# A minibinder against RpfG: reading the interface residue by residue

A tryptophan flanked by two prolines sits in a loop at one side of this binding site, offering both a broad aromatic ring and backbone groups that can form hydrogen bonds. Nearby, a helical surface mixes leucines and a tyrosine with histidines and arginines. The target is the cyclic di-GMP phosphodiesterase response regulator RpfG from Clostridia, possibly just one domain of it.

Target sequence: MKKTRLNRQQGQAAELTGTATTGQPFKEGELAFPEIVAVAAAKEKLLLHIREMEELYKVLHKRVQELDKARREHQDMFLAAMETLARTLEAKDGYTRGHSERVSGYAVHLASRLGLEKDTVEKLRLAASLHDLGKIGIHDTILNKATPLTATEFALIKQHPDIGARILQPMAPLKELLPWIRHHHERYDGMGYPDGLRGEAIPLGARIIPWPIVSTP

Starting minibinder, 69 residues: MSRKDITDVMADEVEEEAPNMSDQQLAAFVEFLFGHVARAPGDPEGFERLRSLYQTAVRELLRRLEENQ

Structure prediction before any mutation:
């Protein structure tokens, strides 16, 4: 029963190649049956390769979308954690509840009216929320003291911008904000802290974030 | 961006927006202005301007609190 299929394939090849010309079995440009089979096999290989590439592209595209979603969810969770940290600091500080939110809100408003780029405004919002984080490293008896601070006690409080920047330093997404937090107590006359920066040597973000300390001399 | 640009925006805010702020918004703005006054030593003209803006905002807040008692 096998010879019938072989003869059929030979007959199909003759029909596909058309008529012979020049006295050879096939004309120039005509494909003999073995050549037709080879071309068909090469075409099938190419189509399978194209389909495999398409499937890999679909898988890659789906993975990119999943990673982007996970990245956004991670950023949202990170921002929520930073907001929780800022609120926790307010609970330790004897000042009014919502202080960091109010400072952040007005810093964002000022930055927007100054025409700063949206990305910069969002970074400033976070820096303003966290600007006093370094107070967590200051003893409550000094931080909440009802009487005037001694020079020694005030020197400890002056460390909070540097302490805050150090606490946040391991957090790579916050790296750009660290100078703004570290220098938010600099003064235009260079008599601020920690580095005594003068005038416009003070980073812009630090110039927008106000001094919140009432006991500053 | 310069100190004058920041001070100019805050002056506009006192003049244009403070009358329309809620008491809570105005209190937050007063606190914010105080922080900028505290930075301004070393620029005598800017310092006096910011201090004047702060005093204006404080007087308005106090006026509202007295009227609403």
């Amino acid at each position: 029963m096998k010879k019938t299929r072989l003869n059929r394939q030979q007959g199909q090849a003759a029909e596909l190649t058309g008529t012979a010309t020049t006295g050879q079995p096939f004309k120039e440009g005509e494909l003999a049956f073995p050549e037709i089979v080879a071309v068909a096999a090469a075409k099938e290989k190419l189509l399978l390769h194209i389909r495999e590439m398409e499937e890999l592209y679909k898988v890659l595209h789906k993975r990119v979308q999943e990673l982007d979603k996970a990245r956004r969810e991670h950023q949202d969770m990170f921002l929520a954690a930073m907001e929780t940290l800022a609120r926790t600091l307010e609970a330790k500080d004897g000042y009014t509840r919502g202080h960091s939110e109010r400072v952040s809100g007005y810093a964002v408003h000022l930055a927007s009216r100054l025409g700063l780029e949206k990305d910069t405004v969002e970074k400033l919002r976070l820096a303003a929320s966290l600007h006093d984080l370094g107070k967590i490293g200051i003893h409550d008896t000094i931080l909440n003291k009802a009487t005037p601070l001694t020079a020694t006690e005030f020197a400890l409080i002056k460390q909070h911008p540097d302490i805050g920047a150090r606490i946040l330093q391991p957090m790579a997404p916050l790296k750009e904000l660290l100078p703004w937090i570290r220098h938010h107590h600099e003064r235009y006359d260079g008599m601020g802290y920690p580095d005594g920066l003068r005038g416009e040597a003070i980073p812009l973000g630090a110039r927008i974030i106000p001094w919140p300390i009432v006991s500053t001399p | 961006m310069s100190r004058k640009d920041i001070t100019d925006v805050m002056a506009d805010e006192v003049e244009e927006e403070a009358p329309n702020m809620s008491d809570q918004q105005l209190a937050a703005f007063v606190e914010f202005l105080f922080g900028h006054v505290a930075r301004a030593p070393g620029d005598p003209e800017g310092f006096e301007r910011l201090r004047s803006l702060y005093q204006t905002a404080v007087r308005e807040l106090l006026r509202r609190l007295e009227e609403n008692q």

All structures and binding changes described here come from computational predictions, not from measurements.

The binder's first helix lies along target His109, Leu110, Arg113 and Leu114. Its second helix runs from target Arg102 and Tyr106 toward the loops carrying Tyr188 and the tryptophan, Trp211. Each trial is compared with the parent sequence, meaning the best design up to that point. Mutations are always in the binder.

## Along the target's helical surface

Trial 1 changes Glu13 to Phe and Glu31 to Ile, and the variant's predicted affinity sinks below that of the parent sequence. Glu13, in the first helix, normally hydrogen-bonds to target His109 and forms a salt bridge with Arg113. Glu31, in the second, does likewise with target His99 and Arg102. The variant cannot be placed reliably on the target, so its contacts are unknown, and either mutation could be responsible.

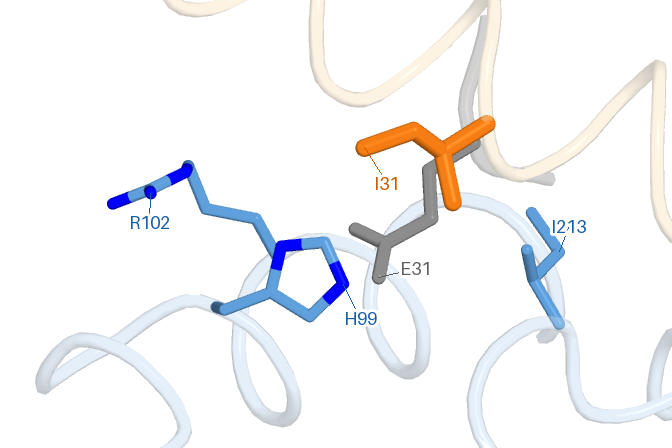
Glu31 to Ile, with the old side chain in gray, the new one in orange, and target His99, Arg102 and Ile213 in blue. Each close-up shows one of several predicted models, with close polar atoms joined by dashes; the text follows the consensus of the predictions, so the two can differ.

Trial 2 changes Asp12 to Tyr, and this sequence is predicted to bind about as tightly as its parent. The first-helix aspartate only grazes target Arg113, whereas the tyrosine rests against it. Meanwhile, binder Glu16 loses its salt bridge to that arginine, so one interaction may simply replace another.

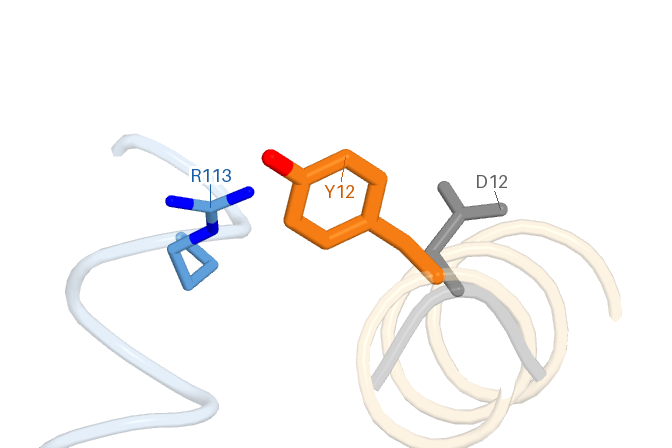
Asp12 to Tyr beside target Arg113.

Trial 3 examines Glu13 to Gln, and the computed result is parity with the parent sequence. Glutamine gives up the hydrogen bond and salt bridge and instead leans on target His109. Its binder neighbours adjust: Met10 reaches target Leu110, Asp12 pairs with Arg113, and Glu17 hydrogen-bonds to His109. A negative charge at position 13 appears dispensable.

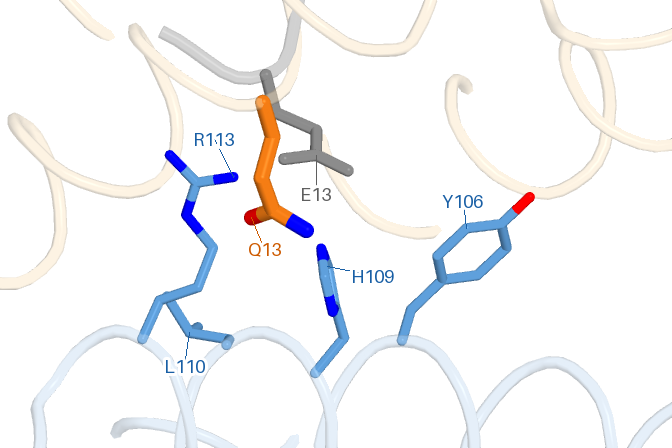
Glu13 to Gln among target Tyr106, His109, Leu110 and Arg113.

In trial 4, changing Phe32 to Asn leaves predicted affinity essentially unaltered. From the second helix, the phenyl ring touches target Tyr106, Ala107, Leu110 and Pro210, of which asparagine keeps Tyr106 and Pro210. Binder Asp43 gains contact with target Tyr188, while binder Met1, Glu16 and Glu31 lose polar interactions. These contacts do not explain why so drastic a substitution is tolerated.

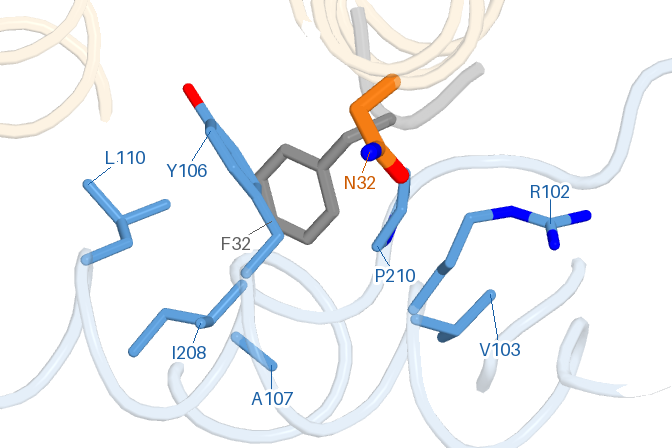
Phe32 to Asn, with target residues including Tyr106, Ala107, Leu110 and Pro210.

## Around the tryptophan loop

Trial 5 changes Ala38 to Met, and modelled affinity stays about level. Both side chains, late in the second helix, lie against target Trp211. The longer one finds no additional partner.

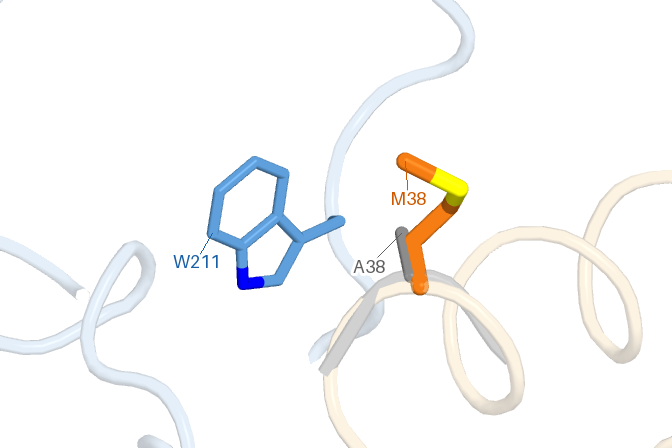
Ala38 to Met next to target Trp211.

In trial 6, the sequence containing Ala38 to Val is expected to bind with much the same tightness as the parent. Valine also meets target Trp211, so this position seems to accept small, branched and long nonpolar side chains alike.

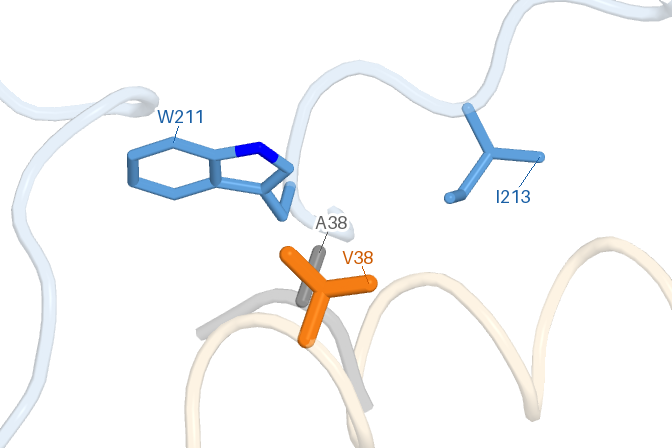
Ala38 to Val near target Trp211 and Ile213.

Trial 7 examines Val9 to Lys with Arg39 to Lys, and the result is a predicted loss of binding. In the parent, Val9 nestles against target Leu110, Arg113 and Leu114. Binder Arg39 hydrogen-bonds to the target backbone at His184, Glu186, Ala206, Arg207 and Ile209, and lies against residues including Tyr188 and Trp211.

No dependable bound arrangement emerges for the variant. Lysine's amine probably cannot reproduce the hydrogen bonds of arginine's flat guanidinium group, and a charge at position 9 would suit the leucines poorly. The trial does not separate these possibilities.

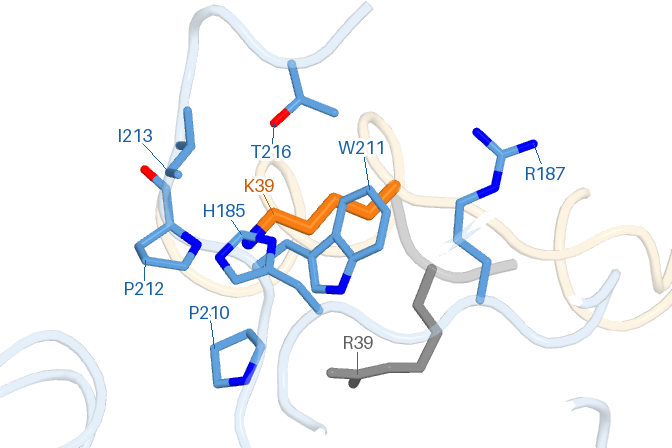
Arg39 to Lys, overlaid on the parent's pose, with target residues including His185, Arg187, Pro210 and Trp211.

In trial 8, changing Gly35 to Phe decreases predicted affinity. This second-helix glycine comes close enough to target Trp211 for their backbones to hydrogen-bond. The variant's placement is uncertain, but a reasonable inference is that so close an approach leaves no room for a ring.

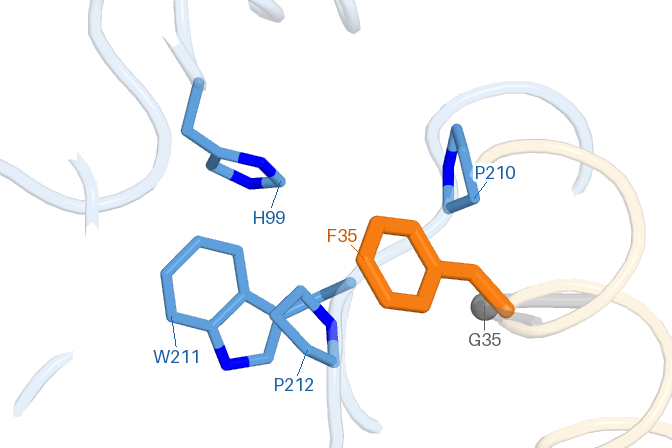
Gly35 to Phe beside target His99, Pro210, Trp211 and Pro212.

Trial 9 combines Glu16 to Met with Gly35 to Tyr, and computed affinity falls below the parent's. Methionine cannot form the salt bridge that Glu16 makes with target Arg113, and position 35 again receives a ring. There is no trustworthy complex to inspect. Crowding would agree with trial 8, although the lost charge may contribute. The starting design remains the parent sequence.

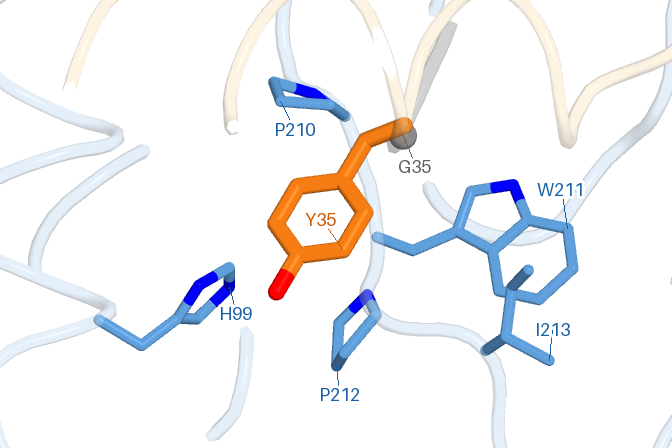
Gly35 to Tyr near target His99 and the loop from Pro210 to Ile213.

## The histidines and their neighbours

Trial 10 changes Glu13 to Met, and this sequence is predicted to bind far more tightly. Methionine replaces glutamate's polar interactions with packing against the same target residues, His109 and Arg113. Binder Met10 now reaches target Leu110, and binder Glu17 touches and hydrogen-bonds to His109. Elsewhere, Met1 loses its links to target Leu204 and Arg207, and Phe32 leaves target Pro210.

Glutamine produced similar adjustments at positions 10 and 17 without a gain, so neither those nor removal of the charge seems sufficient. A flexible, nonpolar chain probably fits well against the histidine ring and the arginine's hydrocarbon stem. Met13 is carried forward.

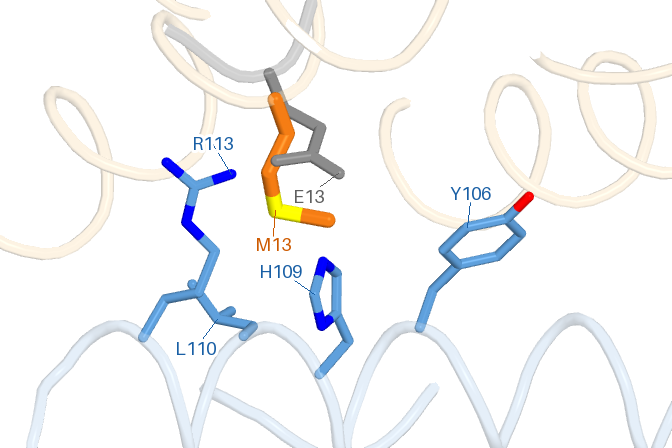
Glu13 to Met among target Tyr106, His109, Leu110 and Arg113.

Trial 11 examines Gln24 to Glu with Glu31 to Ala, and predicted binding is on a par with the new parent sequence. Position 24, early in the second helix, only skims target Arg102 with either side chain. Glu31 in this parent hydrogen-bonds to target His99 and lies against both it and Val103, while alanine scarcely reaches them. Those contacts seem to contribute little overall.

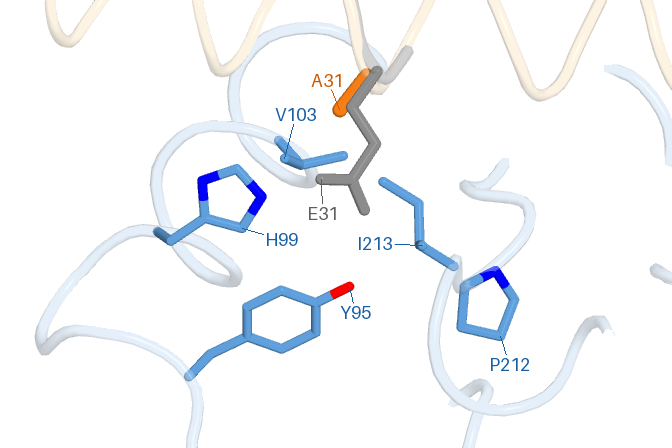
Glu31 to Ala, with target Tyr95, His99, Val103, Pro212 and Ile213.

In trial 12, changing Arg3 to Asp and Glu31 to Trp greatly decreases modelled affinity. Asp3, at the start of the first helix, retains contact with target Tyr188 and adds a salt bridge to Arg207. Trp31 loses the hydrogen bond to target His99 but spreads across Tyr95, His99 and Ile213.

Among other gains and losses, binder Pro41 loses its backbone hydrogen bond to target Asp189, and binder Asp43 leaves Tyr188. A disturbed fit along that loop may outweigh the new contacts, though neither mutation can be singled out.

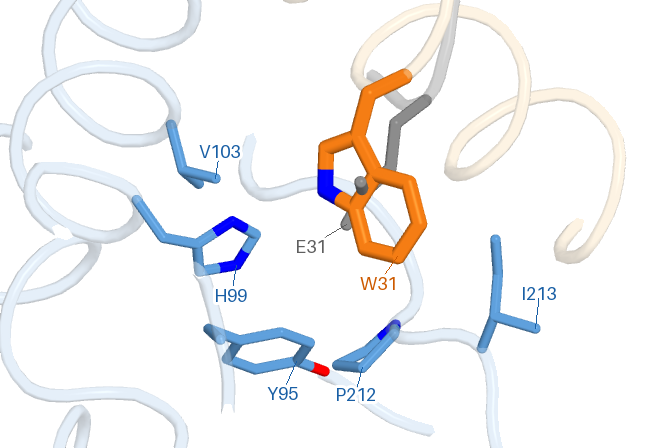
Glu31 to Trp, with target Tyr95, His99, Val103, Pro212 and Ile213.

Trial 13 pairs Met10 to Arg with Phe32 to Leu, and predicted affinity drops far below the parent's. Both original residues touch target Leu110, and Phe32 also meets Val103, Tyr106 and Ala107. The variant has no reliable docked structure. Since position 32 tolerated asparagine in an earlier parent, suspicion falls on placing a charge beside Leu110, but Arg10 is not tested alone.

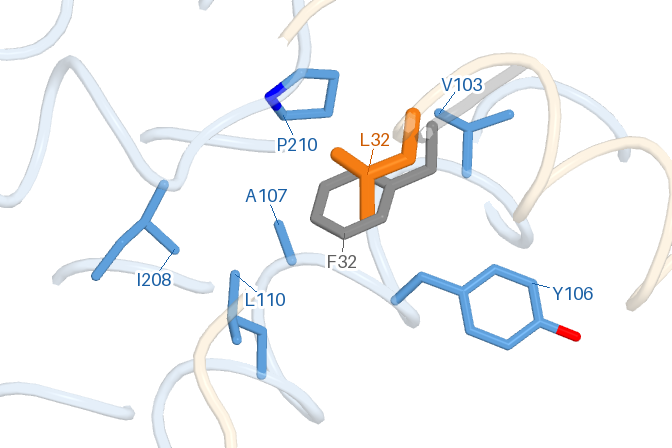
Phe32 to Leu, overlaid on the parent's pose, with target residues including Val103, Tyr106, Ala107 and Leu110.

## Beside target Arg187 and Tyr188

In trial 14, the sequence containing Ala38 to Met and Pro41 to Glu is predicted to bind more tightly. Met38 keeps the contact with target Trp211. In the loop after the second helix, Pro41 had touched target Arg187 and made a backbone hydrogen bond with Asp189, whereas Glu41 forms a salt bridge with Arg187. Binder Met1 regains target Leu204 and Arg207, Met13 reaches Leu110, and Phe32 loses Val103.

Ala38 to Met alone was neutral in the starting design, which points toward the new charge pair, although the background has since changed. Both mutations are carried forward.

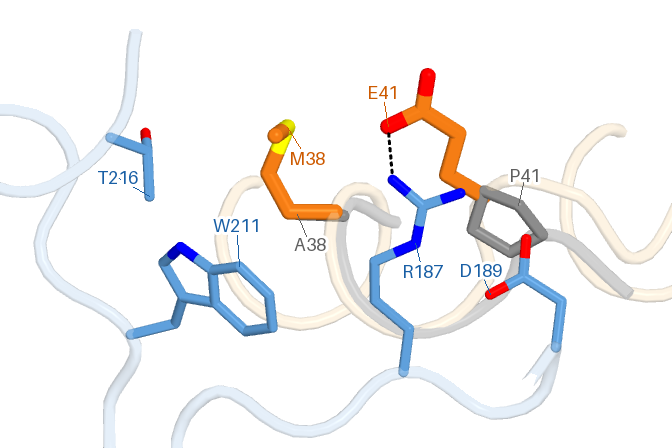
Pro41 to Glu and Ala38 to Met, with target Arg187, Asp189, Trp211 and Thr216.

Trial 15 examines Arg3 to Leu with Phe34 to Glu, and the computed result is a gain in binding. Leucine lies against target Tyr188, as arginine did. In the second helix, Phe34 had touched target Ile213, while Glu34 has no lasting partner. Binder Phe32 recovers its contact with target Val103.

Leucine offers the tyrosine a nonpolar surface, and both mutations make the binder more negative, which may suit an arginine-rich site. Their contributions cannot be separated, and both enter the parent sequence.

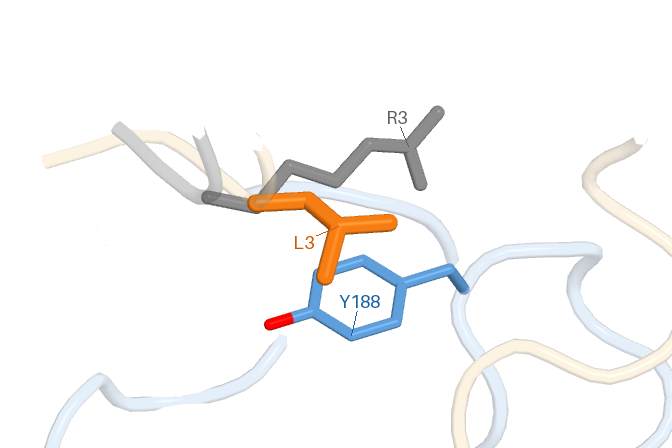
Arg3 to Leu beside target Tyr188.

## The second helix and the target's tyrosines

In trial 16, changing Gln25 to His does not appreciably alter predicted affinity. Gln25 makes a backbone-mediated hydrogen bond with target Tyr106. Histidine also hydrogen-bonds to that tyrosine and adds packing against target Arg102, with no evident benefit, so Gln25 stays.

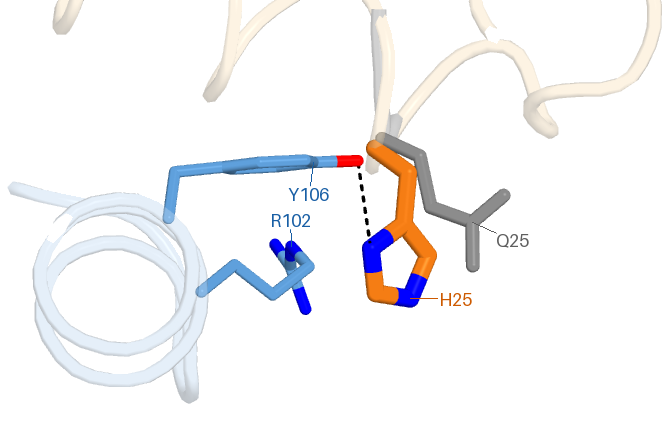
Gln25 to His near target Arg102 and Tyr106.

Trial 17 changes Ala40 to Gln, and modelled affinity sinks far below the parent's. Either residue, at the end of the second helix, merely brushes target Tyr188. Farther away, binder Ile6 loses target Leu110, and Ala28 and Glu31 lose target Val103. Binder Phe32, Glu34 and Gly35 gain contacts with target Pro210, Ile213 and Trp211, respectively.

The binder may be shifting from the helical surface toward the tryptophan loop. The local contacts do not explain so large a penalty.

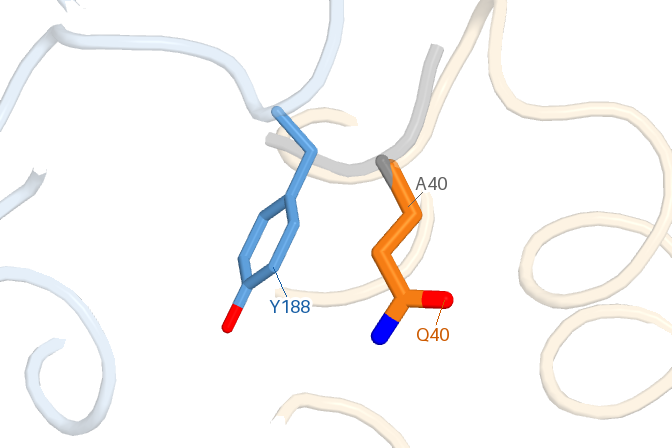
Ala40 to Gln beside target Tyr188.

Trial 18 changes Phe29 to Leu, and this sequence is expected to bind more loosely. Leucine still meets target Tyr106, but probably covers it less well than an aromatic ring does. The same distant contacts come and go as in trial 17, again suggesting that extra contact with the loop does not repay a poorer fit at target Val103 and Leu110.

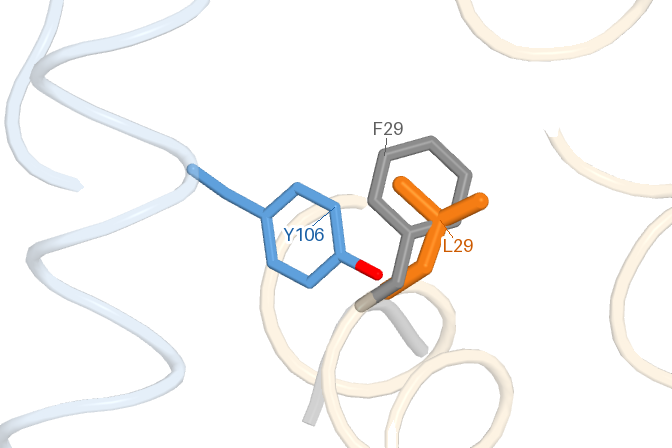
Phe29 to Leu next to target Tyr106.

## The whole interface

The best design overall is the one from trial 15, predicted to bind far better than the start, with a confidently modelled interface. It carries Arg3 to Leu, Glu13 to Met, Phe34 to Glu, Ala38 to Met and Pro41 to Glu.

Final sequence: MSLKDITDVMADMVEEEAPNMSDQQLAAFVEFLEGHVMRAEGDPEGFERLRSLYQTAVRELLRRLEENQ

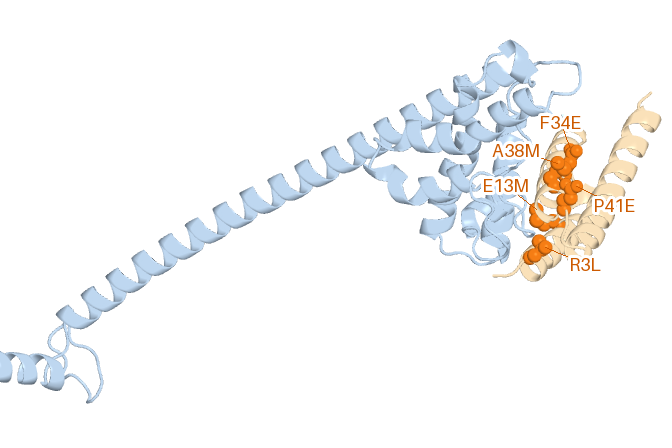
The final complex, with the target in pale blue, the binder in pale orange, and side chains that differ from the start as orange spheres.

The predictions favor a nonpolar face on the binder's first helix, where Ile6, Val9, Met10 and Met13 together cover target His109, Leu110, Arg113 and Leu114. Methionine at 13 has the clearest individual support, and Glu16 and Glu17 supply salt bridges beside this patch. On the second helix, the predictions favor phenylalanine at 29 against target Tyr106, glycine at 35 and alanine at 40. Phe32 is well surrounded, though asparagine was tolerated there, and position 38 accepts several nonpolar side chains against target Trp211.

On the less direct evidence of paired mutations, they also favor keeping Arg39 for its hydrogen bonds to the target backbone, placing glutamate at 41 opposite target Arg187, and combining Leu3 with Glu34.

They argue against aromatic rings at 35, glutamine at 40 and leucine at 29. More tentatively, they discourage positive charges at 9 and 10 and bulky hydrophobic residues at 31, all tried only alongside other mutations. Added contacts are a poor guide on their own, particularly when they cost packing against the target's helical surface.